Client: The target is a thioredoxin family protein: MSIFNLKKEKSTEKKSTGENVSENINKSNSTSCLSIKILGSGCDKCDDLKNNTDEAIKELNINATVEHVEDLVEIVKYGVMSSPALVVNEKVVSLGRVLKKQEVEEILKKYI

The starting minibinder is: NLPPMSKKELKELEEDIDFLLKLAKAYVKIFKDPKVYKIKRDDFNRTLDRIEELLLIRLKYVGKVSKRSLRLYRKYRRKQRELREKYKNQ

A model of the two together, with the target as the first chain:
Amino acid sequence: MSIFNLKKEKSTEKKSTGENVSENINKSNSTSCLSIKILGSGCDKCDDLKNNTDEAIKELNINATVEHVEDLVEIVKYGVMSSPALVVNEKVVSLGRVLKKQEVEEILKKYI
Amino acid sequence: NLPPMSKKELKELEEDIDFLLKLAKAYVKIFKDPKVYKIKRDDFNRTLDRIEELLLIRLKYVGKVSKRSLRLYRKYRRKQRELREKYKNQ
């Protein structure tokens, strides 16, 4: 019984040491988070654009969610005819291009 | 009368055609709703026109088009006529 209690106490201490960081991150995300979507169905260009976008987000240190939208029923709602497409806060900002990291940074700076 | 299309350019052309054919399929699916048809029919029409343009480019540079792509393009042109008749009073 004492071994089980010590194990539970140890697990509780691990929880208390990690929780404060999560709360601060969540609070920051809720106040200034960009919604970024990459539209395209299963292509190398889509993966490249997503990687460049992730790098730009990291470099600018901005709060953003990135979603790769592959469902064509969702894609047609944006009215695009080229893949990949970059969408920021529900606005199509690039069509049919694999933007380099610096090009994505230039676009995203407009939202900071 | 033109230089041959590179393997990379041909791959990209075929990927563009395939993407547009997939969009055409998705448009036909959502057009079960007449309100969506009214809003999005021009986007569908432009998608089919773009497919035609790219198929003609492939024909010019390669001398042929994929039988599958041509069959799907013809299918969606037929769907376009059917939808126009179905919703002609909108």

Consultant: All structures and effects discussed here are computed predictions, judged at the binding interface, rather than measurements.

Client: What does A26G do in the binder's first helix?

Consultant: The variant ranks far lower. A26 rests against target L72, and with glycine there is no reliable placement of the binder. Glycine removes a methyl group and tends to loosen helices, so either effect could contribute. The starting design remains the parent, the design that mutations are built on.

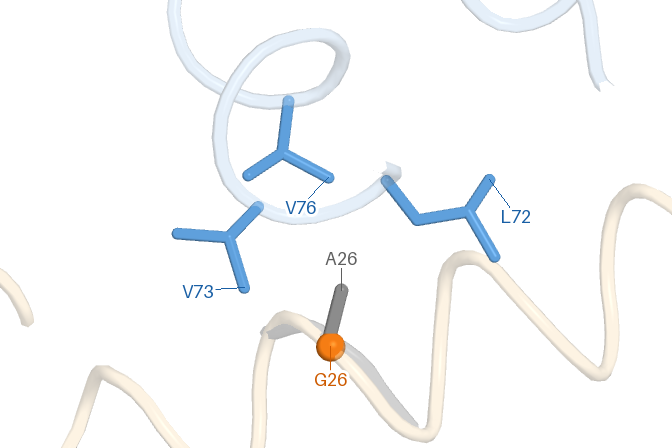
Binder mutation A26G near target L72, V73 and V76, with the old side chain gray, the new one orange and target residues blue. Only one of the repeated predictions is pictured each time, with dashes for its possible hydrogen bonds; the description keeps to bonds found in a majority of the models.

Client: What about L23D+K40G, in helices 1 and 2?

Consultant: That pair ranks lower and is dropped. Binder L23 lies against target L72 and V76, while K40 hydrogen-bonds to the backbone of target V76 and K77. Neither replacement holds a contact, and the binder sits differently. A charged aspartate probably suits that hydrophobic patch poorly, and glycine has no side chain to donate a hydrogen bond, but their effects can't be separated here.

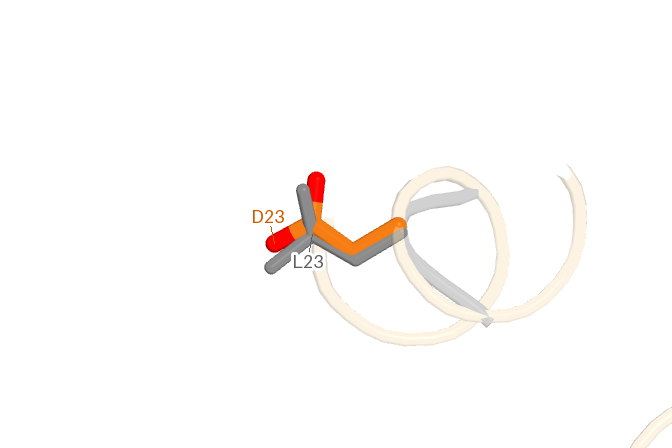
Binder mutation L23D, with no target residue near enough to draw.

Client: And T47V, in helix 2?

Consultant: It is predicted to bind more tightly and becomes the parent. Threonine only grazes target M81, whereas valine packs against it. Exchanging a hydroxyl for a methyl keeps the shape while plausibly giving the methionine a better nonpolar partner.

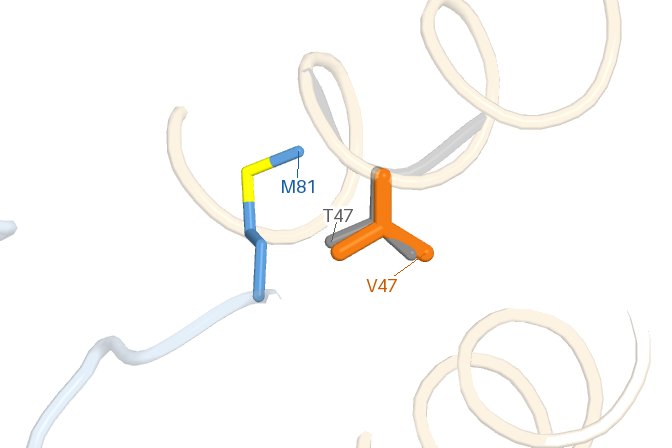
Binder mutation T47V beside target M81.

Client: How does S66P fare, in a binder loop?

Consultant: It ranks far higher and is carried forward with T47V. Neither serine nor proline makes lasting contact with the target, so contacts don't explain the gain. Proline restricts the backbone and may steady the loop.

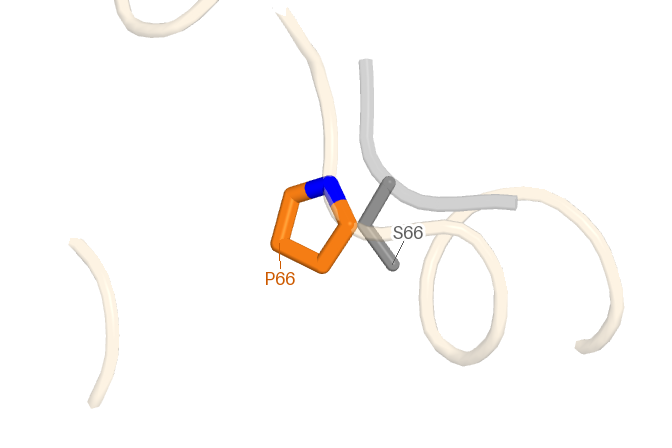
Binder mutation S66P, with no target residue close enough to show.

Client: What does A26G do on this parent?

Consultant: It again ranks far lower and is discarded. Alanine packs against target L72 and V73, while glycine merely brushes L72 and V76. The binder shifts: its L23 trades target L72 for M81, and its K40 loses the hydrogen bond to target V76. New contacts, from binder K22 to the target S41 backbone and from binder K29 to target V73, apparently don't compensate.

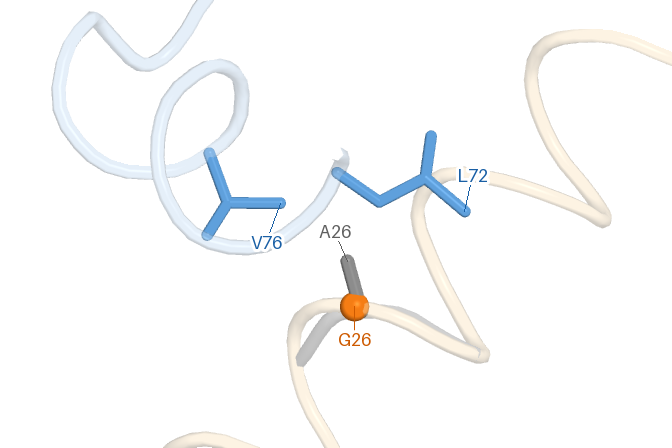
Binder mutation A26G with target L72 and V76.

Client: And R58Y, in helix 2?

Consultant: Predicted binding is much weaker, so the parent stays. Neither residue engages the target, yet binder L23 loses target L72 and binder A26 loses target V73. Replacing a flexible, charged side chain with an aromatic ring may disturb the binder's own packing.

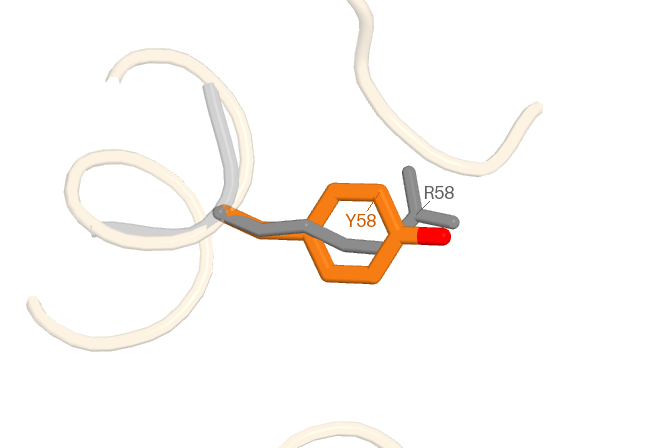
Binder mutation R58Y, with no target residue within drawing range.

Client: What happens with A26G+R41I, in helices 1 and 2?

Consultant: This variant ranks higher, and both mutations join the parent. G26 only skims target L72 and V76, and I41, like the arginine before it, has no stable target contact. The binder shifts so that its K22 hydrogen-bonds to the target S41 backbone, its L23 leaves target L72 for V76 and M81, and its K40 loses the bond to V76.

Since A26G alone ranks far lower on the same parent, R41I makes the difference in this pairing. The two variants have similar contacts, so isoleucine may act within the binder. Its effect without G26 is unknown.

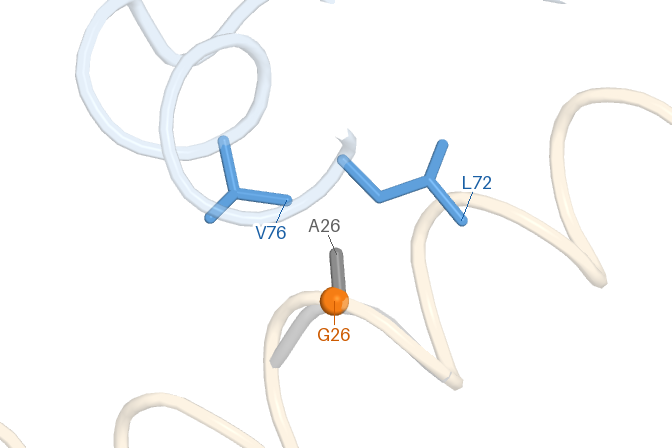
The A26G site of binder variant A26G+R41I, with target L72 and V76.

Client: How about F19I+E52L, also in helices 1 and 2?

Consultant: The pair ranks far lower and is set aside. The parent's F19 lies across target loop residues M81, S82 and S83, while its E52 has no lasting target contact. The variant has no dependable bound arrangement. Isoleucine may fail to cover the loop as a flat ring does, though E52L could share the blame.

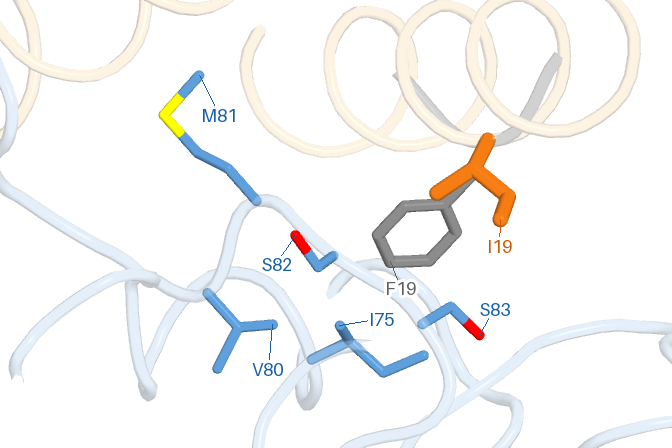
Binder mutation F19I with target I75, V80, M81, S82 and S83.

Client: And L20A, in helix 1?

Consultant: It is predicted to bind more weakly, so leucine stays. L20 touches target M81, and alanine seems too short to reach it. The binder also moves, and its L23 loses target V76.

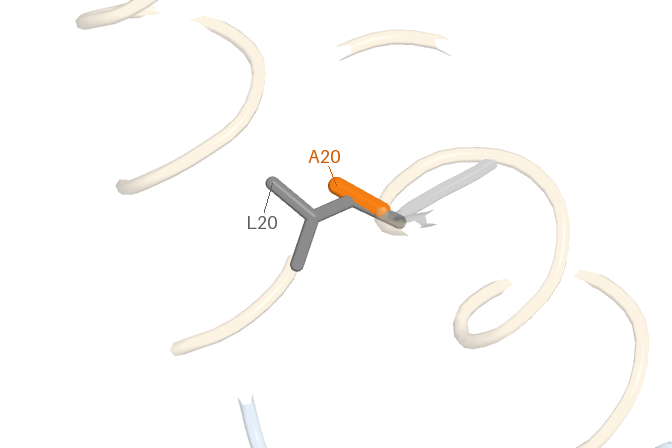
Binder mutation L20A, with no target residue near enough to appear.

Client: What comes of K22Q+L23V, in the same helix?

Consultant: It ranks lower than the parent, which stands. Binder Q22 keeps lysine's contact with target L72 but lacks its hydrogen bond to the S41 backbone. Where L23 nestles against target V76 and M81, the shorter valine only grazes V76 and V80, and the binder shifts. Either loss could matter.

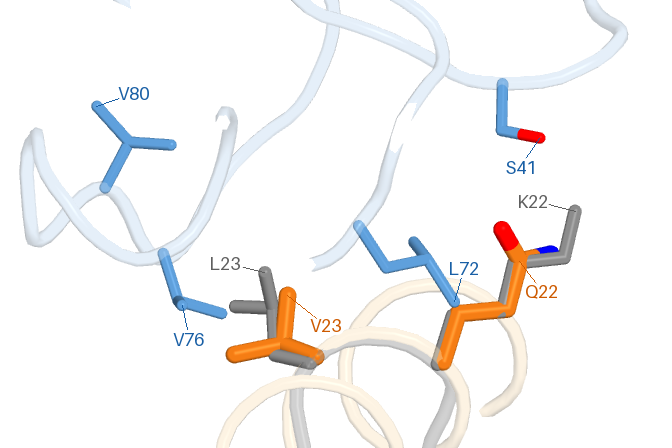
Binder mutations K22Q+L23V with target S41, L72, V76 and V80.

Client: What about D43Q, in helix 2?

Consultant: That ranks far lower and isn't kept. Aspartate has no regular target partner, while the longer, neutral glutamine just reaches target G79 and the binder moves. So faint a contact hardly explains so large a drop.

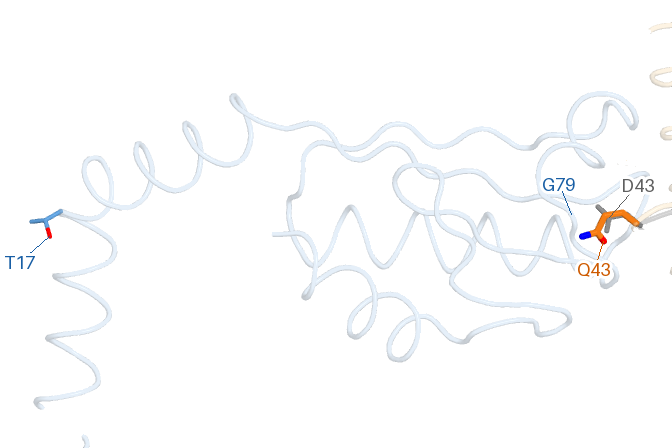
Binder mutation D43Q with target T17 and G79.

Client: And K22R+I30V, both in helix 1?

Consultant: The variant is predicted to bind far more weakly, leaving the parent in place. Arginine preserves lysine's contacts with target S41 and L72. Binder I30 spans target V73 and V76, but valine, one carbon smaller, reaches only V73. Binder L23 also loses target M81, and binder K25 loses target L72. Thinner hydrophobic packing is a plausible cause, but it can't be assigned to either mutation alone.

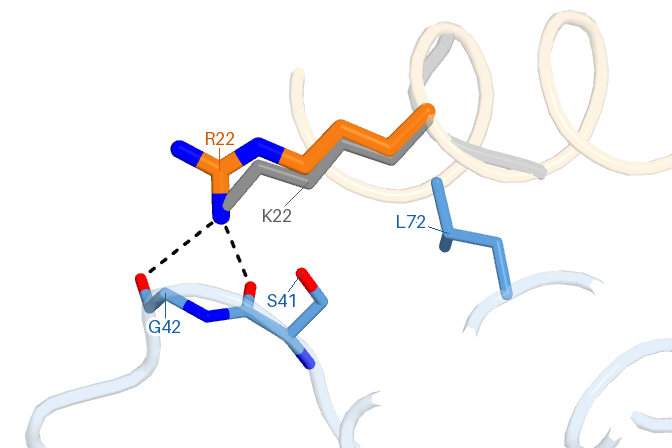
Binder mutation K22R with target S41, G42 and L72.

Client: How does R58Y do on the current parent?

Consultant: It ranks far lower here too, and arginine is retained. Neither side chain contacts the target consistently. Similar drops on two parents suggest a role for R58 in the binder's own structure or charge.

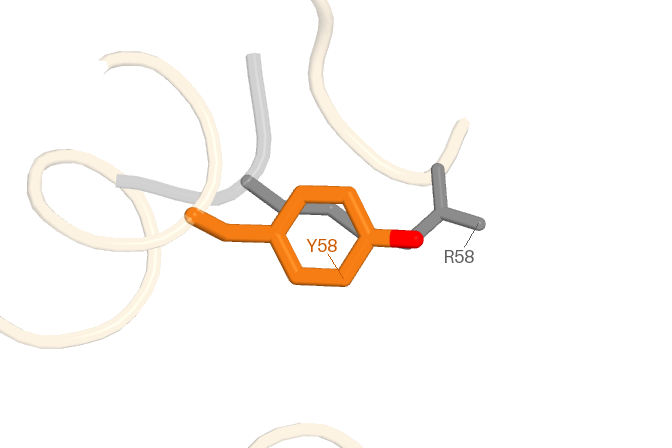
Binder mutation R58Y, with no target residue close enough to draw.

Client: What does K40G do by itself?

Consultant: It ranks far lower and is rejected. In the parent, K40 reaches from helix 2 to hydrogen-bond with the target K77 backbone; with glycine, the binder can't be placed with confidence. Losing that anchor, loosening the helix, or both may be responsible.

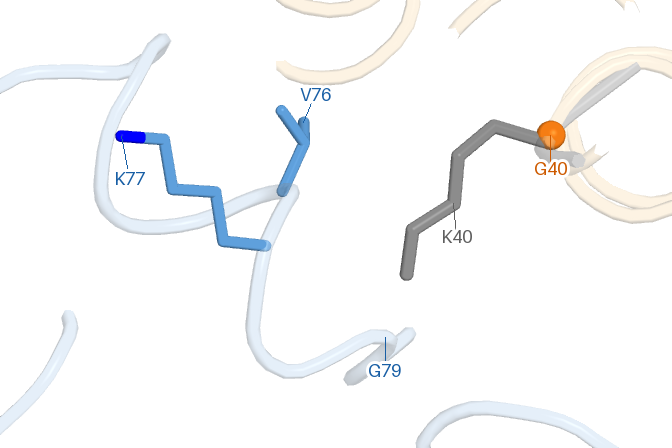
Binder mutation K40G with target V76, K77 and G79.

Client: And D43E, back in helix 2?

Consultant: Much weaker binding is predicted, so D43 stays. Glutamate lightly touches target V76 and G79, where aspartate has no settled contact, while binder L23 loses target V76 and binder K25 loses target L72. Glutamate keeps the charge and glutamine removes it, yet both rank far lower, which points to their extra length as the likelier problem.

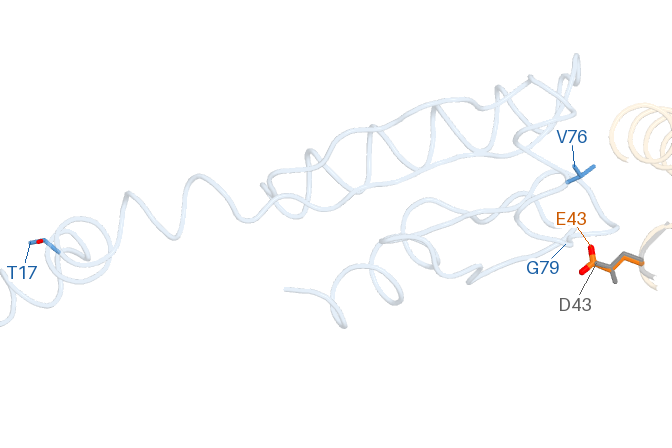
Binder mutation D43E with target T17, V76 and G79.

Client: What about R74Q, in helix 3?

Consultant: It ranks about level with the parent, which is retained. The binder shifts, but neither arginine nor glutamine holds on to the target, consistent with a position that tolerates this polar exchange.

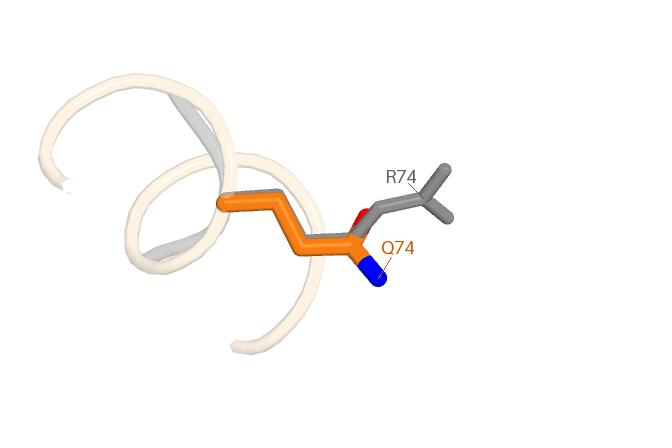
Binder mutation R74Q, with no target residue near enough to show.

Client: Which design ranks highest overall?

Consultant: The one carrying A26G+R41I+T47V+S66P. It ranks far higher than the start, and its interface is predicted with confidence. Its sequence is: NLPPMSKKELKELEEDIDFLLKLAKGYVKIFKDPKVYKIKIDDFNRVLDRIEELLLIRLKYVGKVPKRSLRLYRKYRRKQRELREKYKNQ

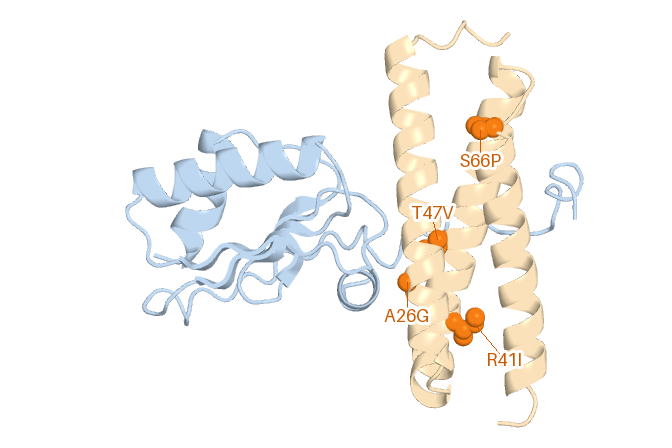
The whole final complex, with the target pale blue, the binder pale orange and side chains that differ from the start as orange spheres.

Client: So what does this target want from a binder?

Consultant: The predictions favor hydrophobic cover over two neighboring patches. At the target's M81 to S83 loop, the binder supplies aromatic F19, with nonpolar L20, L23 and V47 gathered around M81 and R50 alongside. On the target helix bearing L72, V73 and V76, they favor substantial side chains such as binder L23, Y27 and I30, flanked by K22, K25 and K29. Long, charged side chains supply the polar links: binder K22 and K40 hydrogen-bond to the backbone of target S41 and K77, respectively, and binder E15 forms a salt bridge with target K45.

Among binder positions without direct contact, the predictions favor proline at 66, the short aspartate at 43 and arginine over tyrosine at 58. They disfavor variants that shrink the hydrophobic contact residues or remove K40, and they support glycine at 26 only alongside I41.